The target is a type II toxin-antitoxin system RelE/ParE family toxin from Gammaproteobacteria.

Target sequence: MQSNPVRVSFFRLDSGREPVREWLKSLRKEQRKAIGEDIKTLQFGWPVGMPLVRKLADDLCELRSDIPNGIARTFVTILDDQIVLLHGFVKKTMKIPPKELAVAKRRLARLRS

Starting minibinder: EETEEEIYRIRRILKRNFLKAMGPRFNEYTRELWRDVFGEDDDDDEYSKYTFEEAKKMARKSKDKLTQKLLKWKEKQYKKANQ

Backbone model:
């Protein structure tokens, strides 16, 4: 039986702002499209592993995007059968900066509370 | 010999045309989200003028190992969706 694409949602702050939505809109159009295509791809095959998605913890994964002139990472979780986009950044170094991971973990904890 | 730019182009063509082939399965909410954040999909752009079969053929010719893994995964998802 074919399954419907998994739904995607943005993590929302108490203020109503959605930081990942704002981040995506701040990128150049072709970078935004490349990341969006990867998010869309996840909807057809969740759960997804390497090379597209790396599992970081039980409920935390990173989407690994090649973008024009760079690399992006988008932290995601699954909640109530939806992919929730927690945090995204353009990667400047080989390793995820601790602050970016910390943001994603805080948002995940908030989402679960 | 494949340049990094040609490898990126092949992956983009593969990805765009996979998504186009899978597209009828998106619901209206998902399509609105895509339009709002990512803009309309434009069939006129350089990457989306191929069929999925053409895109797969291009990807099969690539010697890039990551491209081959992405191709296999997309073929699997496409097959599952059409069973």
């Amino acid at each position: 039986m074919q399954s419907n694409p998994v739904r995607v949602s943005f993590f929302r702050l108490d203020s109503g702002r959605e930081p990942v939505r704002e981040w995506l809109k701040s990128l150049r159009k072709e970078q935004r499209k490349a990341i969006g295509e990867d998010i869309k791809t996840l909807q057809f095959g969740w759960p997804v592993g390497m090379p597209l998605v790396r599992k970081l913890a039980d409920d935390l994964c990173e989407l690994r995007s090649d973008i024009p002139n760079g690399i992006a990472r988008t932290f995601v979780t699954i909640l109530d059968d939806q992919i929730v986009l927690l945090h995204g950044f353009v990667k400047k170094t080989m390793k995820i900066p601790p602050k970016e991971l910390a943001v994603a973990k805080r948002r995940l904890a908030r989402l679960r509370s | 010999e494949e340049t990094e730019e040609e490898i990126y182009r092949i992956r983009r063509i593969l990805k765009r045309n996979f998504l186009k082939a899978m597209g009828p399965r998106f619901n209206e909410y998902t399509r609105e989200l895509w339009r709002d954040v990512f803009g309309e999909d434009d069939d006129d752009d350089e990457y989306s003028k191929y069929t999925f079969e053409e895109a797969k053929k291009m990807a099969r010719k690539s010697k890039d190992k990551l491209t081959q893994k992405l191709l296999k995964w997309k073929e699997k998802q496409y097959k599952k969706a059409n069973q």

All structures and binding outcomes here are computed predictions, and none has been measured.

Trial 1. Under R31G/W34F, predicted binding to the target is worse. Both positions lie in binder helix 2, where neither Arg31 nor its replacement holds a lasting contact. Trp34 rests against target Gly36, Ile39 and Lys40, while the smaller phenylalanine reaches only Ile39. Reduced packing could be responsible, as could a glycine loosening the helix, and the trial cannot separate the two.

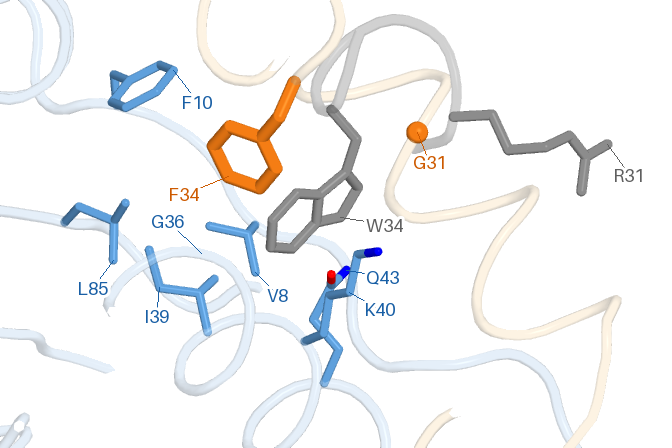
R31G/W34F near target Gly36, Ile39 and Lys40, with old side chains in gray, new ones in orange and target residues in blue. Only one of the repeated predictions is pictured each time, with dashes for its possible hydrogen bonds; some don't hold up in repeat predictions, and the text doesn't count them.

Trial 2. The V37K mutant looks like a step backward in the model. Val37 in binder helix 2 nestles against target Phe10, Arg21 and Leu24. Lysine keeps Phe10 but loses Leu24, and the backbone hydrogen bond shifts from target Arg32 to Arg21. Placing a positive charge beside Arg21 probably adds repulsion to the lost packing.

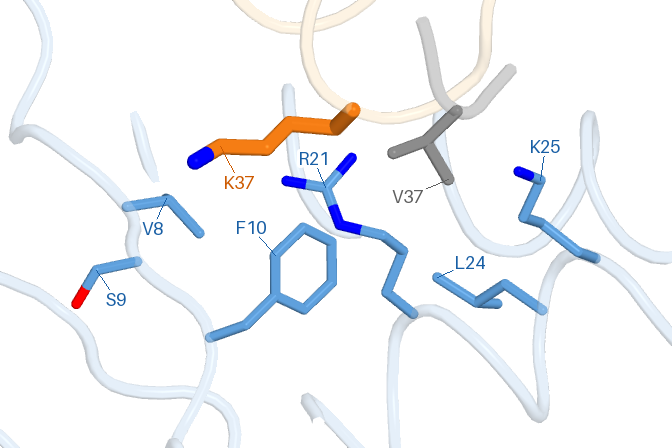
V37K with target Phe10, Arg21 and Leu24.

Trial 3. The Y29L variant's predicted affinity sinks below that of the working design. Tyr29 in binder helix 2 only grazes target Val8. Leucine finds no stable partner, and binder Leu33 also loses its contact with Val8, so the ring may help arrange the neighboring packing.

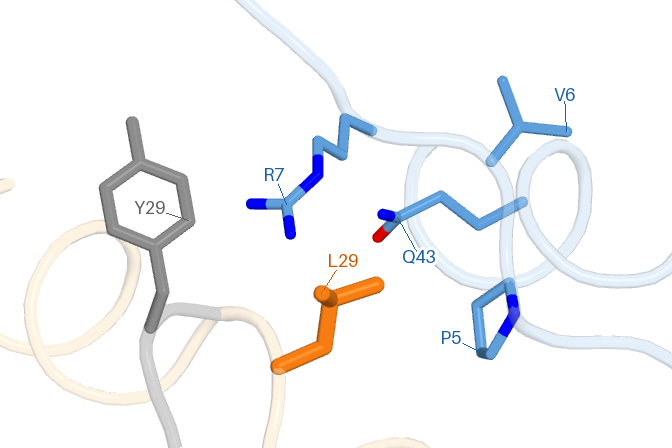
Y29L near target Pro5, Val6 and Arg7, with the old binder overlaid on the new pose.

Trial 4. Under L19Q, predicted binding is far worse. Leu19 in binder helix 1 lies against target Glu37, Lys40 and Phe44, whose carbon stems and aromatic ring can cradle a nonpolar side chain. With glutamine, the binder cannot be placed reliably. No new contacts can be read, but burying a polar amide here is plausibly costly.

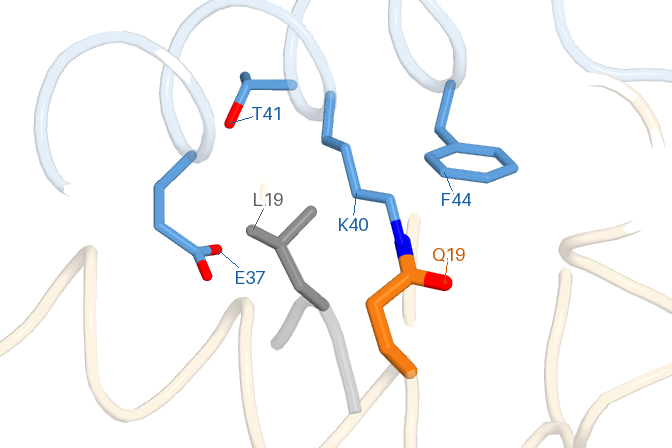
L19Q with target Glu37, Lys40, Thr41 and Phe44.

Trial 5. Honestly, the K69N mutant looks like a setback for modelled binding. In binder helix 4, lysine and asparagine both touch target Pro51, so the contacts leave the decline unexplained. Lysine's longer carbon chain may simply suit the proline ring better.

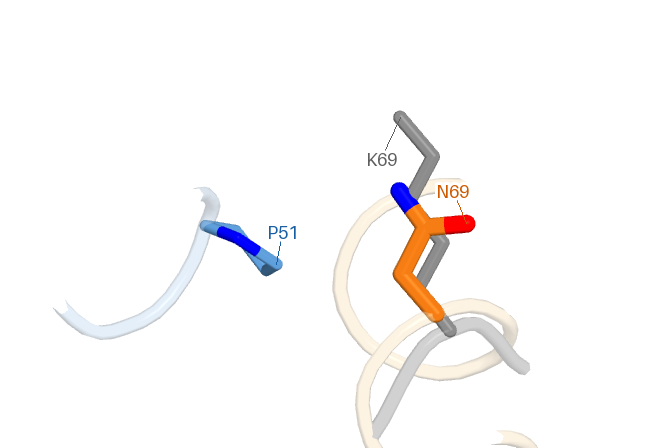
K69N beside target Pro51.

Trial 6. The D45W variant's computed affinity falls below that of the working design. Asp45, in a binder loop, forms a salt bridge with target Lys33. Tryptophan gives up that pairing without settling on the target, and binder Leu19 loses contact with target Phe44. The added bulk apparently offers nothing in return for the charge.

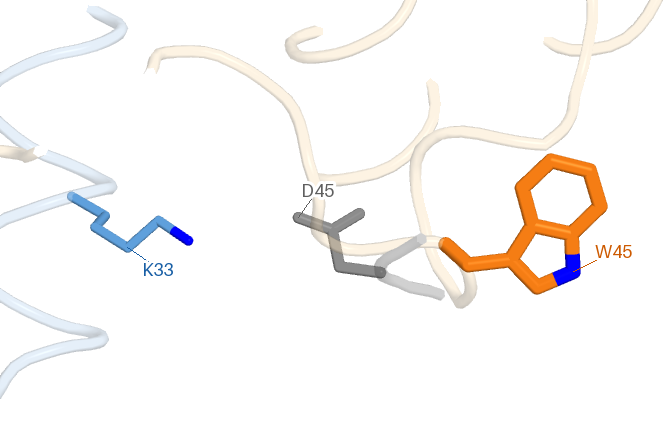
D45W with target Lys33.

Trial 7. Under L66Y, binding is predicted to weaken. Leucine and tyrosine both meet target Pro51 from binder helix 4. Farther away, binder Lys15 loses its hydrogen bond to the backbone of target Ala34, along with its packing and salt bridge with Glu37. The larger ring may shift how the whole binder sits.

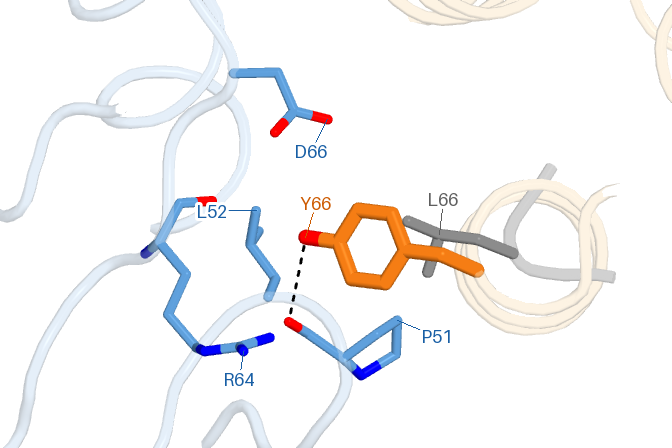
L66Y near target Pro51, Leu52, Arg64 and Asp66.

Trial 8. The E40P mutant looks like an improvement in predicted binding and becomes the working design. Neither glutamate nor proline holds a steady contact from this binder loop position, so direct contacts do not explain the gain. Proline restricts backbone motion and may steady the loop after helix 2.

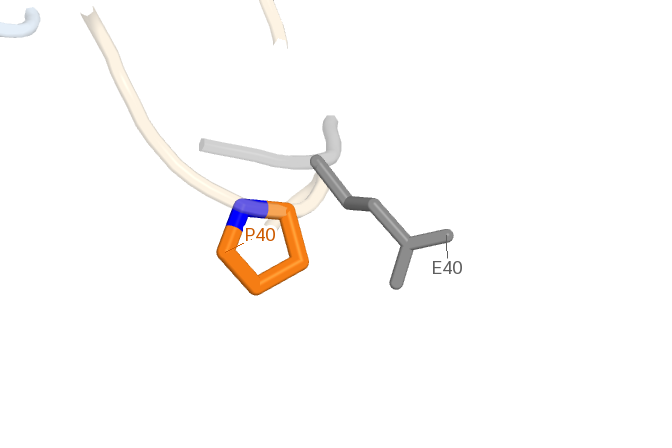
E40P, with no target residue near enough to draw.

Trial 9. The K15Y/F26N variant's predicted affinity drops far below that of the working design. Lys15 in binder helix 1 forms salt bridges with target Glu37 and Asp38 and a hydrogen bond to the Ala34 backbone. Tyrosine only leans on Glu37 and Lys40. Binder loop residue Phe26 covers target Pro5 and Phe44, whereas asparagine scarcely reaches Phe44. Some contacts appear elsewhere, but binder Tyr8 leaves target Asp66 and Ile67. Lost charge pairing and lost aromatic packing could both contribute.

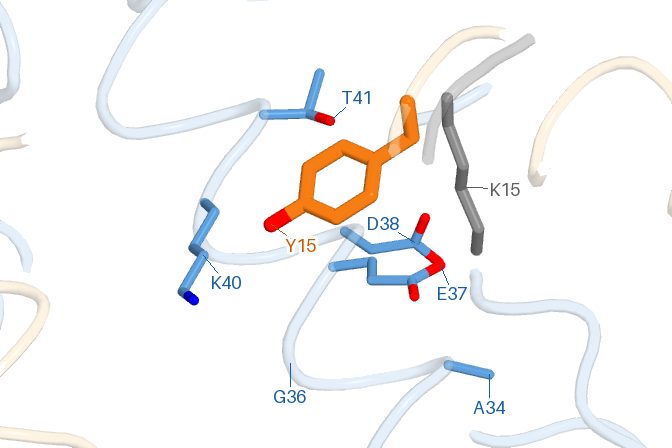
K15Y with target Ala34, Glu37, Asp38 and Lys40.

Trial 10. Under D42F, modelled binding is worse. Asp42, in a binder loop, pairs with target Lys33 while lying near the like charge of Glu30. Phenylalanine spreads over target Lys33, Gly36, Glu37 and Lys40 and adds a backbone hydrogen bond to Lys33. However, the loop's salt bridge disappears, and binder Arg12 loses its bridge to target Glu30 and its contact with Ala34. These losses may outweigh the new packing.

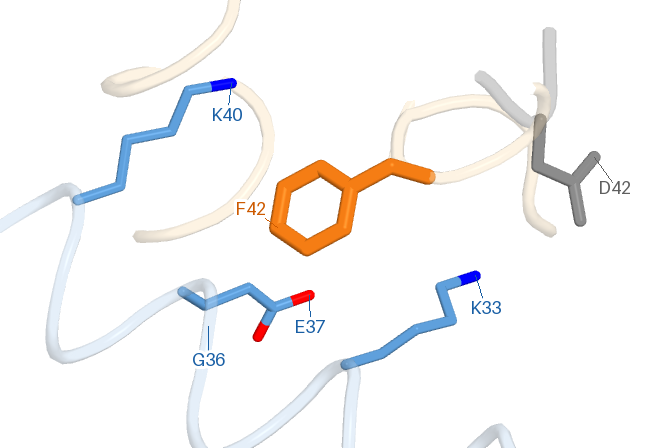
D42F with target Lys33, Gly36, Glu37 and Lys40, the old binder overlaid on the new pose.

Trial 11. The L19Q mutant, now on the Pro40 background, again looks like a large step backward in the prediction. Binder Leu19 still lies against target Glu37, Lys40 and Phe44, and glutamine again yields no dependable bound arrangement. The repeat supports a need for nonpolar character here.

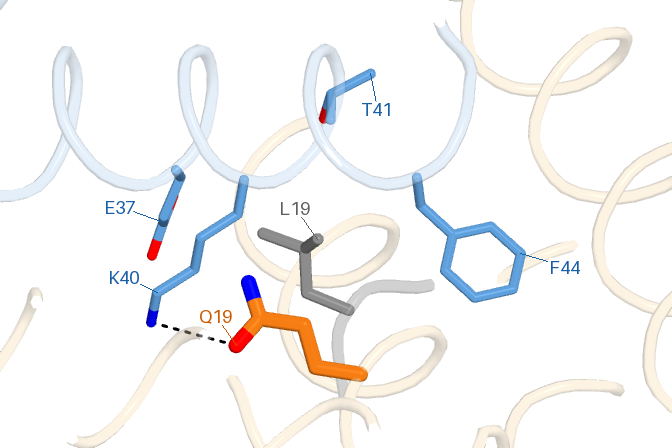
L19Q among target Glu37, Lys40, Thr41 and Phe44.

Trial 12. The R25Y/D42G variant's expected affinity sinks far below that of the working design. Arg25 in binder helix 1 only brushes target Ser3 and Phe44, while binder Asp42 pairs with target Lys33. The variant's placement is too uncertain to interpret. Glycine removes a charge and may loosen the loop, but neither replacement is tested alone.

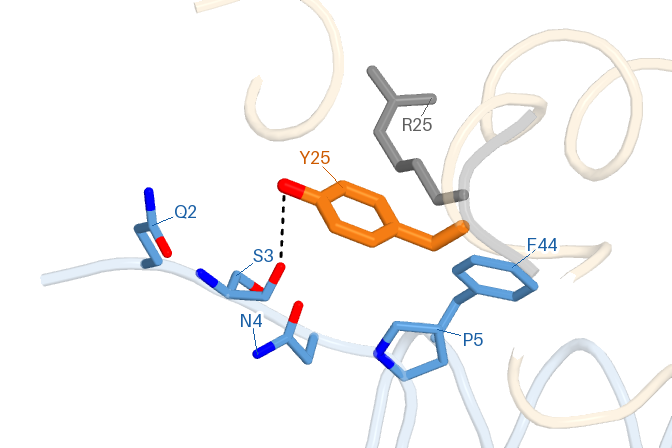
R25Y near target Ser3, Asn4, Pro5 and Phe44.

Trial 13. Under K56M, predicted binding is better, and the replacement joins E40P in the working design. Position 56 in binder helix 3 has no lasting target contact before or after. Elsewhere, target Gln43 gains packing from binder Phe26 and a hydrogen bond from binder Trp34, while binder Asp45 loses its salt bridge to target Lys33. The benefit seems indirect, perhaps arising from how the binder's helices settle together.

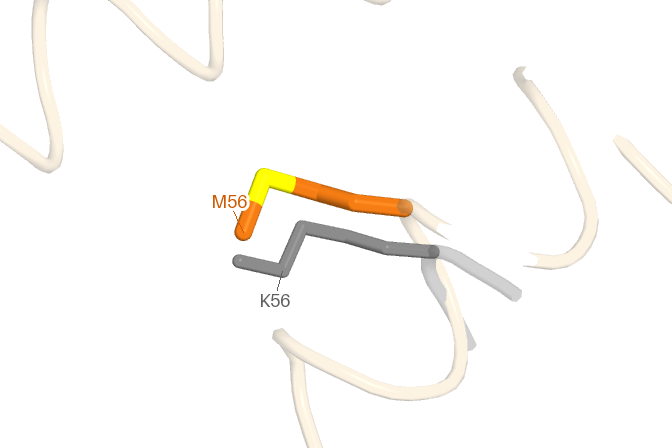
K56M, with no target residue within drawing distance.

Trial 14. Honestly, the M22E/D42E mutant looks like a step backward for computed binding. Met22 in binder helix 1 rests on target Phe44. Glutamate keeps that contact but sets a charge against a nonpolar ring, probably a poor match. In the binder loop, Glu42 loses the faint contact Asp42 has with target Lys33. Despite some gains elsewhere, binder Lys15 loses its bridge to target Glu37, and binder Leu70 leaves target Pro51. Either replacement could be responsible.

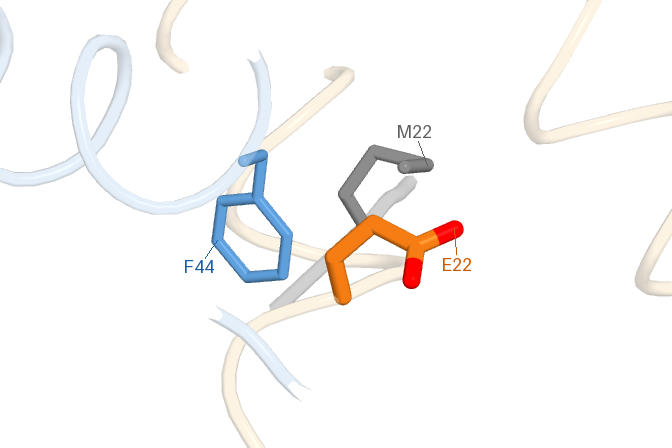
M22E beside target Phe44.

Trial 15. The T30G variant's predicted affinity falls far below that of the working design. Thr30 in binder helix 2 only skims target Gln43. With glycine that touch goes, as does the contact between binder Phe18 and target Phe44. These changes seem small for so large a decline, suggesting that glycine destabilizes the helix.

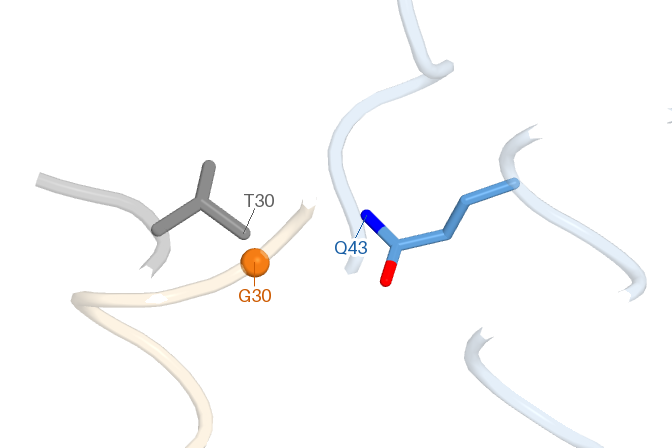
T30G with target Gln43.

Trial 16. Under W34L/V37Q, binding is expected to be far worse. In binder helix 2, Trp34 spans target Val8, Ile39, Lys40 and Gln43 and hydrogen bonds to Gln43, while leucine retains only Lys40. Binder Gln37 keeps valine's neighbors and adds a hydrogen bond to the target Arg21 backbone, but brings a polar group beside Phe10 and Leu24. Binder Asp36 also loses its bridge to target Lys25. Both replacements plausibly spoil the helix's fit, in unknown proportions.

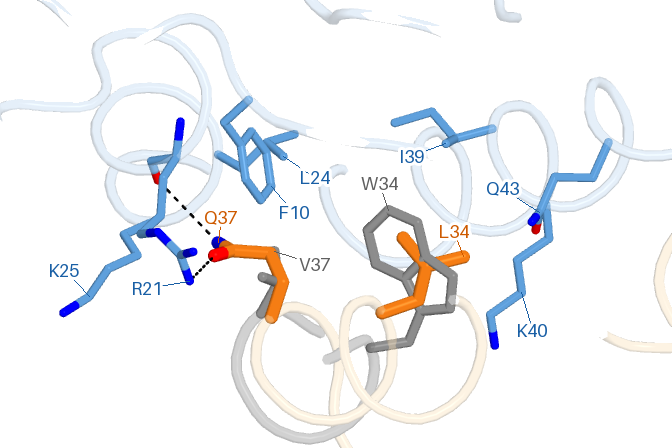
W34L/V37Q with target Phe10, Arg21, Leu24, Lys40 and Gln43.

Trial 17. The R25Y/K74F mutant looks like an improvement in the model and is carried forward. In binder helix 4, Lys74 hardly reaches target Thr41, whereas phenylalanine settles against it. In helix 1, Tyr25 exchanges arginine's packing against target Phe44 for glancing contacts with Asn4, Pro5 and Phe44. Binder Leu66 and Leu70 gain target Leu52, binder Leu19 trades target Phe44 for Thr41, and binder Lys15 loses target Glu37. Broader nonpolar packing along helix 4 may explain the gain, though neither replacement is isolated. R25Y also appears in trial 12, so it is evidently tolerated in at least some settings.

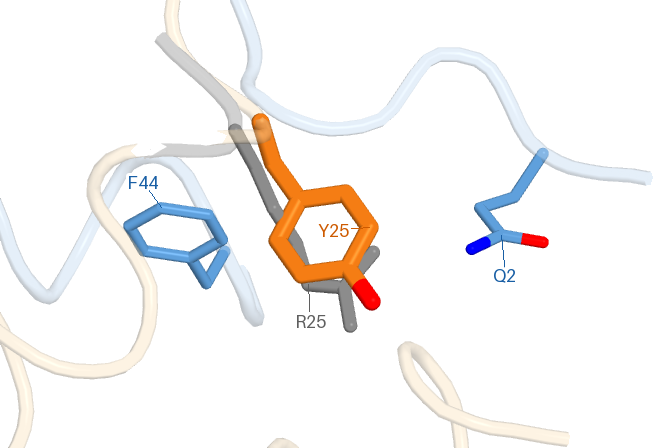
R25Y near target Gln2 and Phe44.

The best design overall carries R25Y/E40P/K56M/K74F. It is predicted to bind far better than the start, and its interface is modelled with confidence.

Final sequence: EETEEEIYRIRRILKRNFLKAMGPYFNEYTRELWRDVFGPDDDDDEYSKYTFEEAMKMARKSKDKLTQKLLKWFEKQYKKANQ

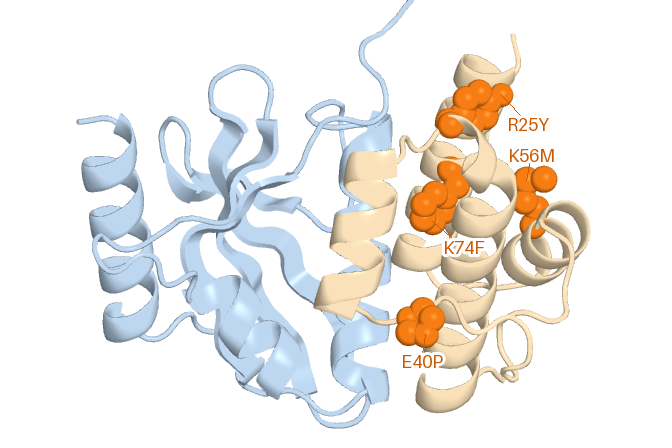
The final complex, with the target in pale blue, the binder in pale orange and the R25Y/E40P/K56M/K74F side chains as orange spheres.

The predictions favor a binder that lays nonpolar side chains along the target helix bearing Glu37, Lys40, Thr41 and Phe44. Binder Leu19 has the clearest support, with Phe18, Met22 and Phe26 covering target Phe44. On binder helix 2, they favor a large aromatic, Trp34, at target Lys40 and Gln43, although it is only tested in paired replacements. The same helix favors a compact nonpolar Val37 at target Phe10 and Leu24, and retention of Tyr29 and Thr30. On helix 4, the favored set is Leu66, Lys69 and Leu70 around target Pro51 and Leu52, with aromatic Trp73 and Phe74 at target Thr41.

Around this packing, the favored design matches charges: binder Arg11, Arg12, Lys15 and Arg16 face target Asp66, Glu37 and Asp38, and binder Asp36 faces target Arg21 and Lys25. Binder Pro40 and Met56 appear to help mainly indirectly. The predictions argue against glutamine at binder position 19, positive charge at 37, glycine within helix 2, and aromatic bulk in place of Asp42, Asp45 or Leu66.